# A helical minibinder for an Ignicoccus histidine kinase

The target is a histidine kinase from Ignicoccus, possibly just one domain of the protein. Its site is mostly helical, with hydrophobic side chains bordered by charged ones, and a 76-residue minibinder faces it with its second and third helices.

Target: MHDILILVKMLEVSSIMKENLVSCEPNCKIEKAIKLMAKNDVGSVVVERGRLVGIFTERDLVKALSKGVSLEAPIREVMSRDPIVALKDESLESIVHKMLERGVRHIPIVDSEGRPIGVISLKDVVRKLYIDCGNI

Starting binder: PSEEEIEIEELIEEMKAILEEEPGITLKELQKQILERFDKMQELLEKIEDPIVAQDLQDEINMTVVKVYYDFIQRN

Co-folded model of the target and the binder:
């Protein structure tokens, strides 16, 4: 019982979700999104216009490049629309379940008005598990 | 596939099998078995030259780690 509770606490959203949202508007160029991902060391950029519109991931980039899309094209042409999302107050366990069930690696976190406030990535979850469990 | 790729896939299959092979495993022992294999796979990944292959393997490793922990929580 206690061992399971400790693991659940280590997967808390607040310990994994980054404070600063990396985002751009639908008209921003793919090249800008690439620079944002590199500068902030993240695998995705949230696409928003006051509310969540989509998400652009490293996998979306690979797909776009394989189709010959220009890096000067607007990101809305290549982004993932209607991404799997989670609410601010959703449990981390529920978010992980979505990742596993839906096969997604990035889940935007939105508030009650649909505004994006963060992203939980599979890589962040693994890093948290490694750091918190492996160094004890 | 390279020797590194083959070894990574074998380690992934070992991780997938932990809970079935040791249904009474404690969280501490589970963490130990996962971390040993994870560390070895990260070392092998550094030797993979093709970045697309390395990315795909990293994603599979990460999904497997999370799935095993999730399944453990659901059973206990």
């Amino acid at each position: 019982m206690h061992d399971i509770l400790i693991l659940v606490k280590m997967l808390e959203v607040s310990s994994i979700m980054k404070e600063n949202l990396v985002s751009c508007e639908p008209n921003c160029k793919i090249e800008k999104a690439i620079k944002l991902m590199a500068k902030n060391d993240v695998g995705s950029v949230v696409v928003e216009r006051g509310r969540l519109v989509g998400i652009f991931t490293e996998r979306d980039l690979v797909k776009a490049l394989s189709k010959g899309v220009s890096l000067e094209a607007p990101i809305r042409e290549v982004m993932s629309r209607d991404p799997i999302v989670a609410l601010k107050d959703e449990s981390l366990e529920s978010i992980v379940h979505k990742m596993l069930e839906r096969g997604v690696r990035h889940i935007p976190i939105v508030d009650s008005e649909g505004r994006p406030i963060g992203v939980i990535s599979l890589k962040d979850v693994v890093r948290k598990l490694y750091i918190d469990c492996g160094n004890i | 596939p390279s020797e590194e790729e083959i070894e990574i896939e074998e380690l992934i299959e070992e991780m997938k099998a932990i809970l079935e092979e040791e249904p009474g495993i404690t969280l501490k022992e589970l963490q130990k078995q996962i971390l040993e294999r994870f560390d070895k796979m990260q070392e092998l990944l550094e030797k993979i030259e093709d970045p697309i292959v390395a990315q795909d393997l990293q994603d599979e490793i990460n999904m497997t780690v999370v799935k095993v922990y999730y399944d453990f929580i659901q059973r206990n």

Every structure and every effect on binding described here is a computer prediction rather than a measurement. Each step makes several swaps in the current lead, initially the starting binder, and is compared with that lead.

## Step 1: Q55N/V66F/I73K

Binder Gln55 grazes target Glu58, Val66 sits against target Leu100, Leu122 and Val125, and Ile73 meets target Leu7 and Val8. Predicted binding is reduced, and the variant cannot be placed reliably. Phenylalanine may crowd valine's space, while lysine brings charge to a nonpolar contact.

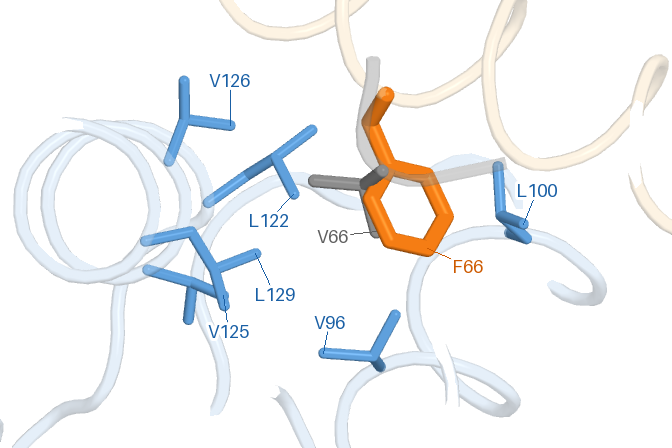
V66F near target Leu100, Leu122 and Val125, with the old side chain gray, the new one orange and target residues blue. Throughout, dashed lines are the polar contacts of just the one model drawn; some don't hold up in repeat predictions, and the text doesn't count them.

## Step 2: L35I/V66A/Y69L

Binder Leu35 touches target Tyr130 and Gly134, Val66 occupies its hydrophobic patch, and Tyr69 meets target Leu7 and Leu129. The variant ranks worse and has no dependable pose. Smaller side chains at 66 and 69 could leave gaps.

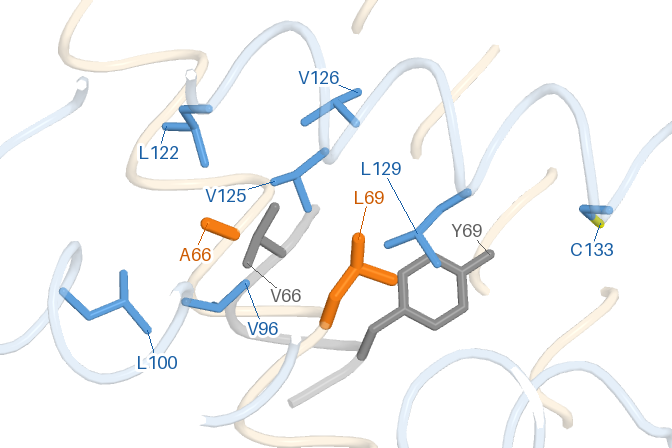
V66A/Y69L beside target Leu100, Leu122, Val125 and Leu129.

## Step 3: Q55A/D59F

Binder Gln55 has little contact, whereas Asp59 forms salt bridges with target Arg59 and Arg105. The pair is computed to be unfavorable, with an uncertain binding mode. Losing the negative charge between two arginines is the likely cost.

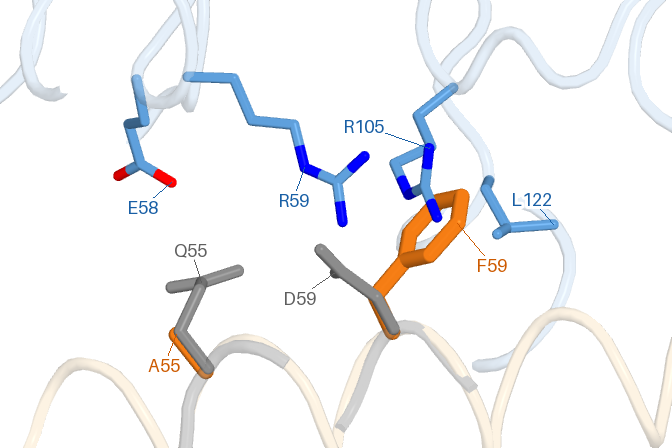
Q55A/D59F, overlaid on the earlier pose, near target Glu58, Arg59 and Arg105.

## Step 4: Q55H/Y70Q

Binder Gln55 changes along with Tyr70, which hydrogen-bonds to target His97 and lies against His97 and Leu100. The result is inferior by the score, and its placement is unresolved. Glutamine can form hydrogen bonds but probably cannot replace the ring's broad surface.

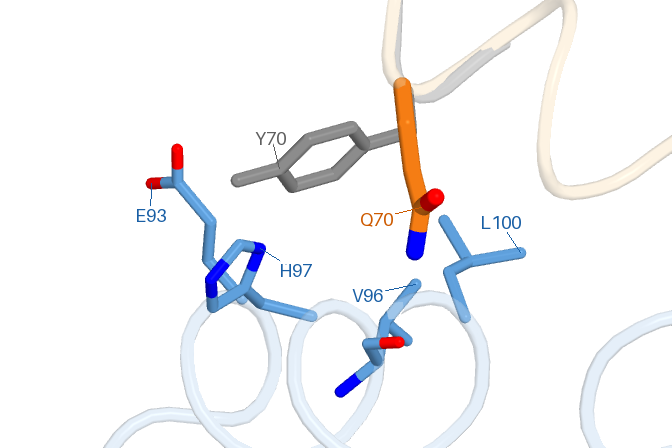
Y70Q, overlaid on the earlier pose, near target His97 and Leu100.

## Step 5: Q31M/V66K

Binder Gln31 rests on target Cys133, and Val66 on target Leu100, Leu122 and Val125. Predicted binding is greatly reduced, and no convincing complex emerges. Burying lysine's charge among hydrophobic residues is the likelier problem, though methionine is not tested separately.

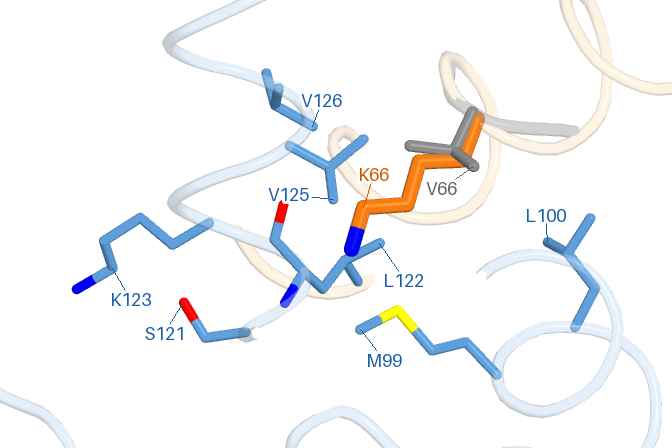
V66K, overlaid on the earlier pose, among target Leu100, Leu122 and Val125.

## Step 6: Q55T/Y70V

These swaps replace binder Gln55, near target Glu58, and Tyr70, the partner of target His97. The design ranks worse, without a trustworthy pose. Valine is nonpolar but lacks tyrosine's reach and hydroxyl, which may matter here.

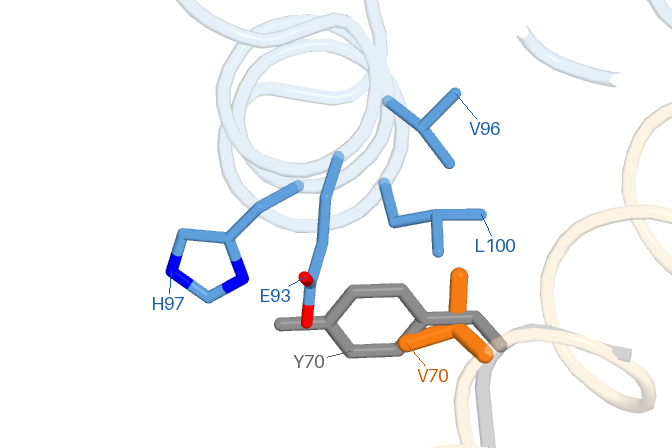
Y70V, overlaid on the earlier pose, beside target His97 and Leu100.

## Step 7: Y69L/Y70I

Binder Tyr69 contacts target Leu7 and Leu129, while Tyr70 contacts target His97 and Leu100. Replacing both is computed to be unfavorable and leaves the docking uncertain. Hydrophobicity alone seems insufficient, so ring size or shape may count.

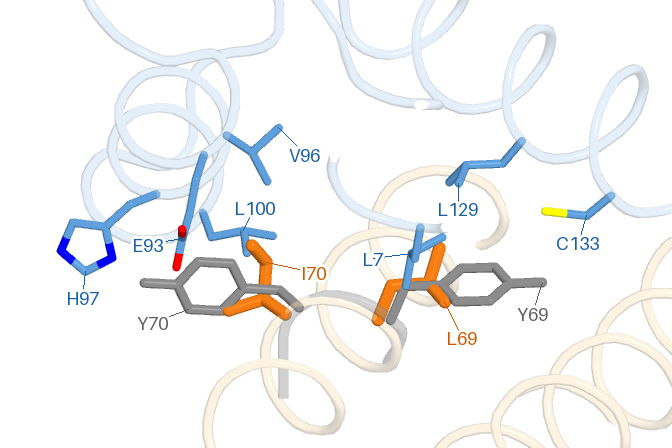
Y69L/Y70I, overlaid on the earlier pose, near target Leu7, His97, Leu100 and Leu129.

## Step 8: L35F/Y69F

Binder Leu35 lies against target Tyr130 and Gly134, and Tyr69 against target Leu7 and Leu129. Predicted binding is greatly improved, and this variant becomes the current lead.

Binder Phe35 now touches target Leu129 and Tyr130, while Phe69 keeps only Leu129. The two rings plausibly enclose that leucine, and removing a hydroxyl may make position 69 easier to bury. Neither swap can be credited alone.

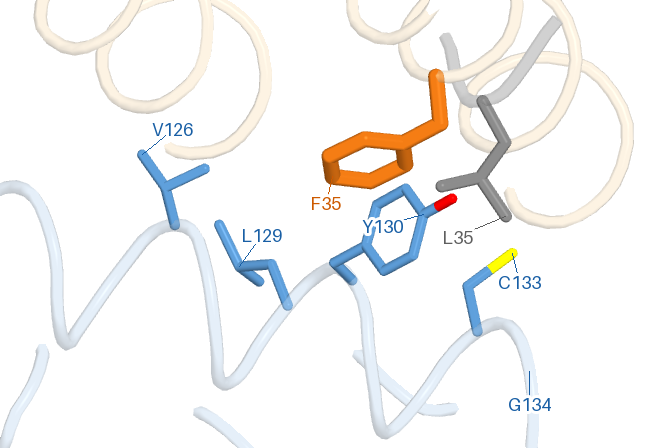
L35F beside target Leu129, Tyr130 and Gly134.

## Step 9: L27K/M63A

In the current lead, binder Leu27 touches target Asp3 and Ile4, and Met63 reaches target Leu100 and Leu122. This variant ranks far worse. Binder Lys27 retains only target Ile4, Ala63 scarcely reaches either leucine, and Asn62 loses target Leu122. Shortening methionine probably leaves the hydrophobic patch underfilled.

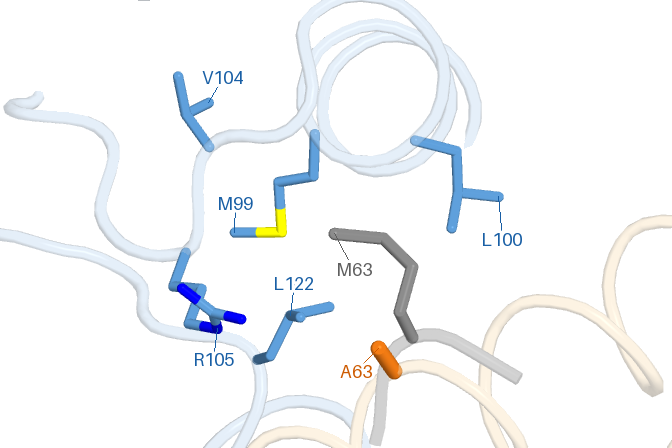
M63A near target Leu100 and Leu122.

## Step 10: Q31H/F38Y

Binder Gln31 contacts target Cys133, and Phe38 contacts target Val126 and Tyr130. The new design is superior by the score and takes over as the current lead.

Binder His31 hydrogen-bonds to the backbone of target Leu129, Tyr130 and Gly134 and nestles against Tyr130, Cys133 and Gly134. Binder Tyr38 keeps phenylalanine's partners, while Tyr70 trades target His97 and Leu100 for Glu93. A polar ring may suit the exposed backbone near this helix end, although the swap at 38 could also contribute.

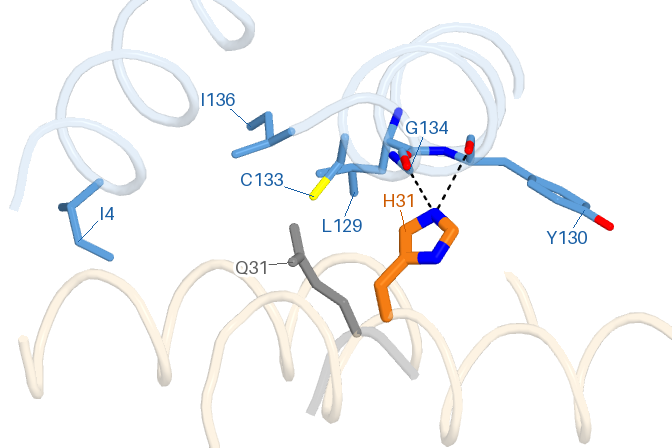
Q31H near target Leu129, Tyr130, Cys133 and Gly134.

## Step 11: K67F/Y70E/N76D

Binder Lys67 touches target Leu100, Tyr70 now touches target Glu93 and Val96, and Asn76 touches target Ile4. Predicted binding is sharply reduced, and no reliable pose is found. Glutamate at 70 removes a ring and may be repelled by target Glu93.

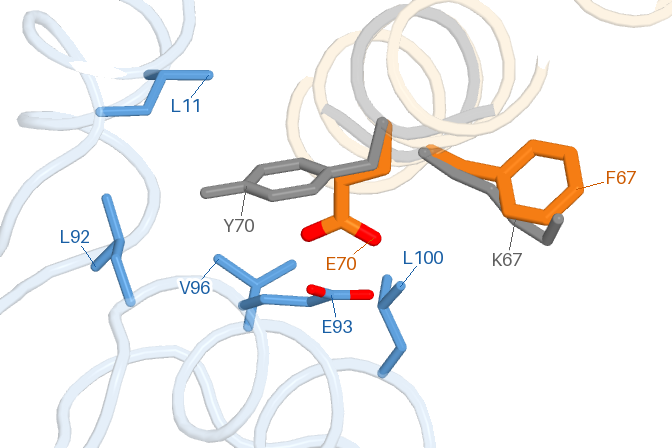
K67F/Y70E, overlaid on the earlier pose, near target Glu93, Val96 and Leu100.

## Step 12: F35I/V65A

Binder Phe35 spans target Leu129 and Tyr130, and Val65 meets target Val126. The swaps are computed to be strongly unfavorable. Binder Ile35 retains only Tyr130, and Ala65 makes no consistent contact. Thinner packing along this target helix probably outweighs the return of binder Tyr70 to target His97 and Leu100.

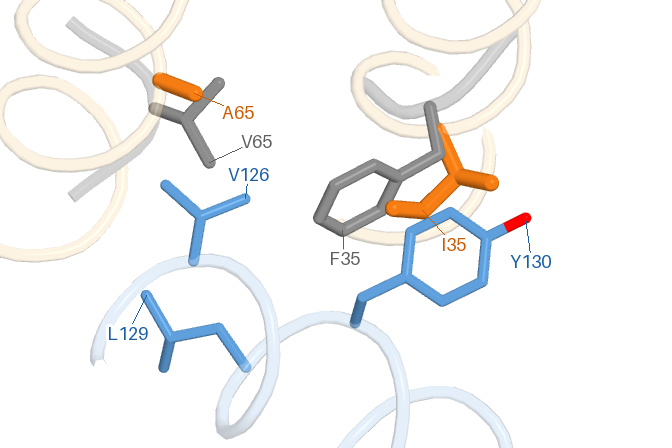
F35I/V65A facing target Val126, Leu129 and Tyr130.

## Step 13: L27Y/D59R

Binder Leu27 now contacts target Asp3, Leu7, Cys133 and Ile136, while Asp59 pairs with target Arg59 and Arg105. The variant is far inferior by the score. It adopts a different pose, with binder Tyr27 on target Leu71 and the new arginine close to target Arg105. Turning attraction into repulsion could explain the displacement.

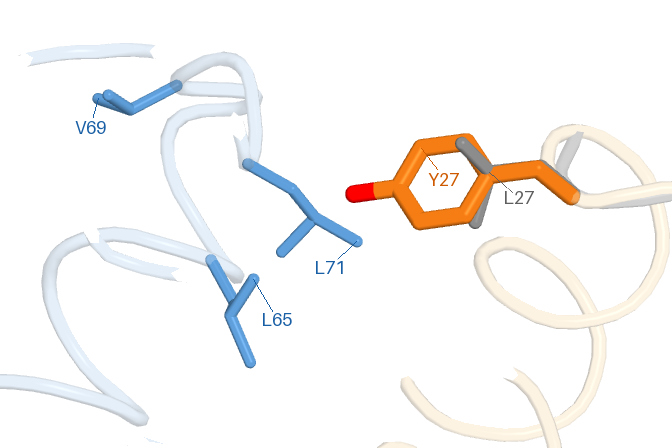
L27Y near target Leu65, Val69 and Leu71, with the old binder overlaid on the new pose.

## Step 14: F35L/D39L/V65I

Binder Phe35 covers target Leu129 and Tyr130, Asp39 hydrogen-bonds to target Tyr130, and Val65 touches target Val126. The combination ranks far worse. Binder Leu35 misses Leu129, Leu39 has no lasting contact, and His31 loses target Gly134. Binder Ile65 adds contact with Tyr130, apparently too little to offset the lost ring and hydrogen bonds.

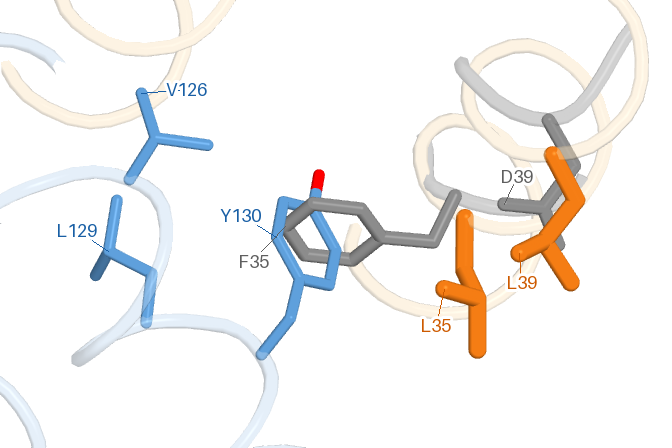
F35L/D39L beside target Val126, Leu129 and Tyr130.

## Step 15: F35M/Q55D/F72V

Binder Phe35 lies on target Leu129 and Tyr130, Gln55 now on target Arg59, and Phe72 on target Ile4. Predicted binding is reduced. Binder Met35 and Val72 keep those partners, and Asp55 gains salt bridges with target Arg59 and Arg105, so these contacts do not explain the decline. Looser packing may contribute, since binder His31 stops resting on target Tyr130 and Val65 leaves target Val126.

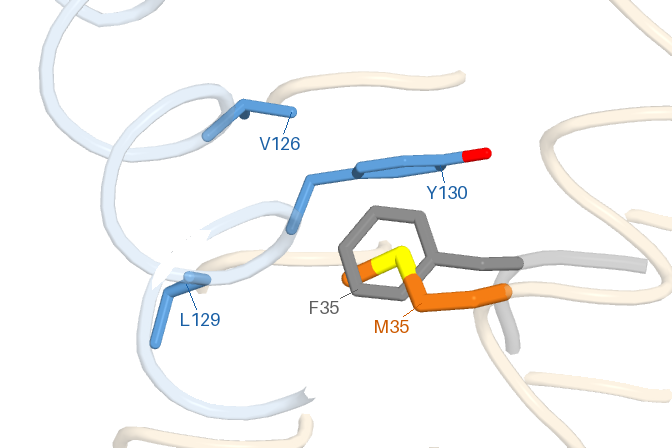
F35M near target Leu129 and Tyr130.

## Step 16: H31Y/Q55F/Q74H

Binder His31 hydrogen-bonds to the target backbone around Tyr130, Gln55 touches target Arg59, and Gln74 hydrogen-bonds to target Glu93. The variant ranks better and is carried forward as the current lead.

Binder Tyr31 preserves histidine's packing but only the backbone bond to target Tyr130. Binder Phe55 lies across target Glu58 and Arg59, His74 has no stable partner, and Tyr70 regains target His97 and Leu100. Broader ring contacts may compensate for the lost hydrogen bonds, but the individual effects are unknown.

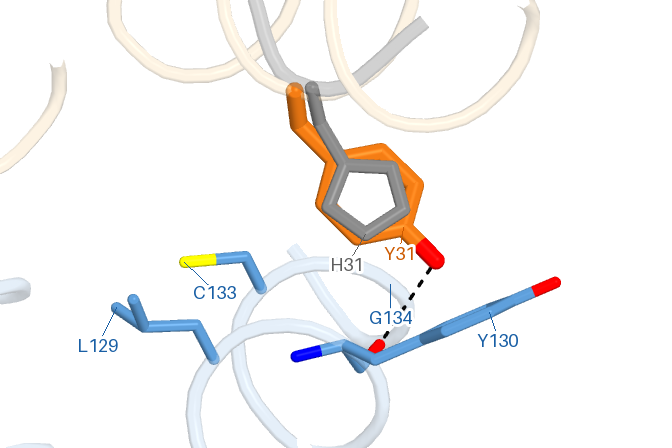
H31Y against target Tyr130, Cys133 and Gly134.

## Step 17: F55K/F69W

Binder Phe55 covers target Glu58 and Arg59, and Phe69 touches target Leu129. Predicted binding is essentially unchanged, so the current lead stays. Binder Trp69 reaches target Val8, Leu92, Glu93 and Val96 as well as Leu129. Binder Lys55 pairs with target Glu58, but Asp56 and Asp59 lose their salt bridges to target Arg59. Gains and losses may cancel.

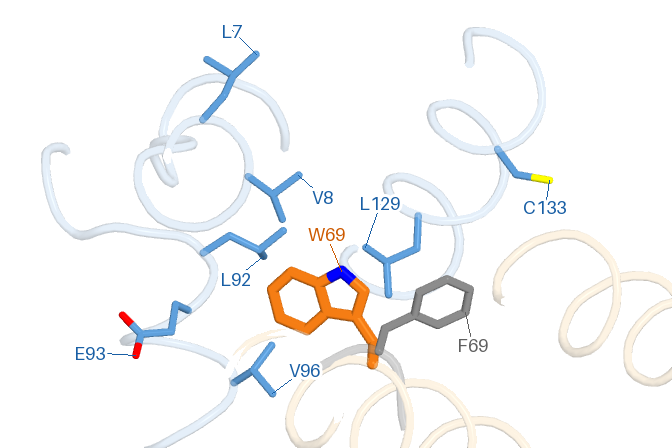
F69W among target Val8, Leu92, Glu93, Val96 and Leu129.

## Step 18: F35M/F55L/Y70E

Binder Phe35 contacts target Leu129 and Tyr130, Phe55 contacts target Glu58 and Arg59, and Tyr70 contacts target Val96, His97 and Leu100. The set is computed to be highly unfavorable. Binder Met35 keeps only Tyr130, and Leu55 shifts to target Val62. Binder Glu70 still hydrogen-bonds to His97 but loses the packing, suggesting that this bond cannot make up for the missing rings.

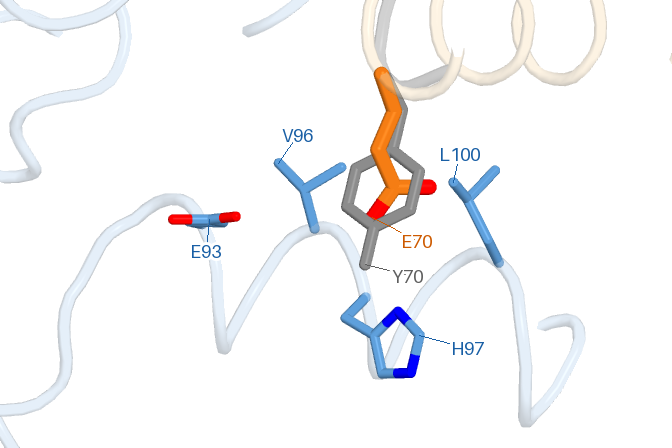
Y70E near target Val96, His97 and Leu100.

## Step 19: Y38V/V66P

Binder Tyr38 rests on target Val126 and Tyr130, and Val66 on target Leu122 and Val125. The design ranks far worse. Binder Val38 loses steady contact. Binder Pro66 keeps valine's partners and adds target Val126, but Asn62 shifts from target Leu122 and Val126 to Lys123. Proline cannot donate a backbone hydrogen bond and may distort the helix, compounding the lost ring.

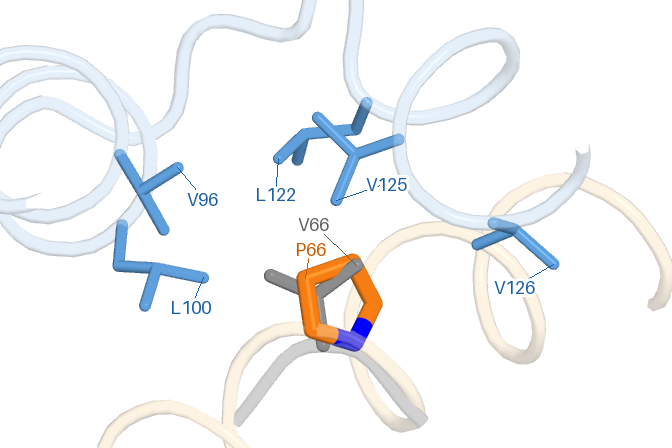
V66P among target Leu122, Val125 and Val126.

## The final design

The best design comes from step 16 and differs from the start by Q31Y/L35F/F38Y/Q55F/Y69F/Q74H. It ranks far better than the starting binder, and its interface is predicted with confidence.

Final binder: PSEEEIEIEELIEEMKAILEEEPGITLKELYKQIFERYDKMQELLEKIEDPIVAFDLQDEINMTVVKVFYDFIHRN

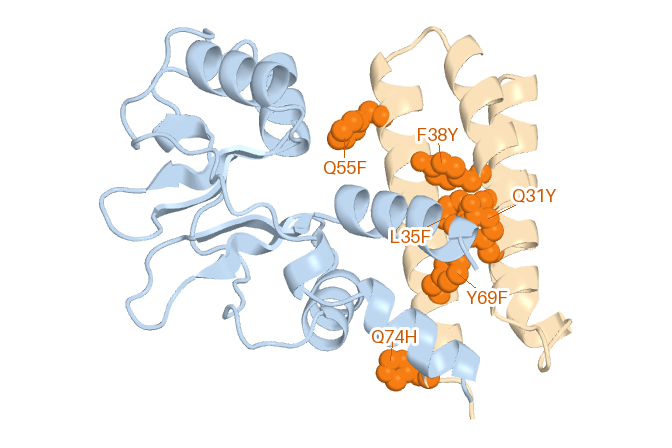
The final complex, with the target pale blue, the binder pale orange and side chains that differ from the start shown as orange spheres.

## What this target wants from a binder

The predictions favor aromatic rings around target Val126, Leu129 and Tyr130: phenylalanine at binder position 35, tyrosine or phenylalanine at 38, and phenylalanine or possibly tryptophan at 69. They also favor histidine or tyrosine at 31, which can both pack and hydrogen-bond to the target backbone, and retaining binder Asp39 beside target Tyr130.

Over target Leu100, Leu122 and Val125, the preferred binder residues are a long hydrophobic Met63 and a compact Val66, with Tyr70 alongside near target His97. At the charged edge, binder Asp59 complements target Arg59 and Arg105, while position 55 appears to accept phenylalanine or lysine.

The predictions argue against aliphatic replacements for the rings at 35, 38, 69 and 70, against losing the acid at 59, and against bulk, truncation, charge or proline at 66. Because every swap is tested in combination, these preferences are inferences from patterns across the steps.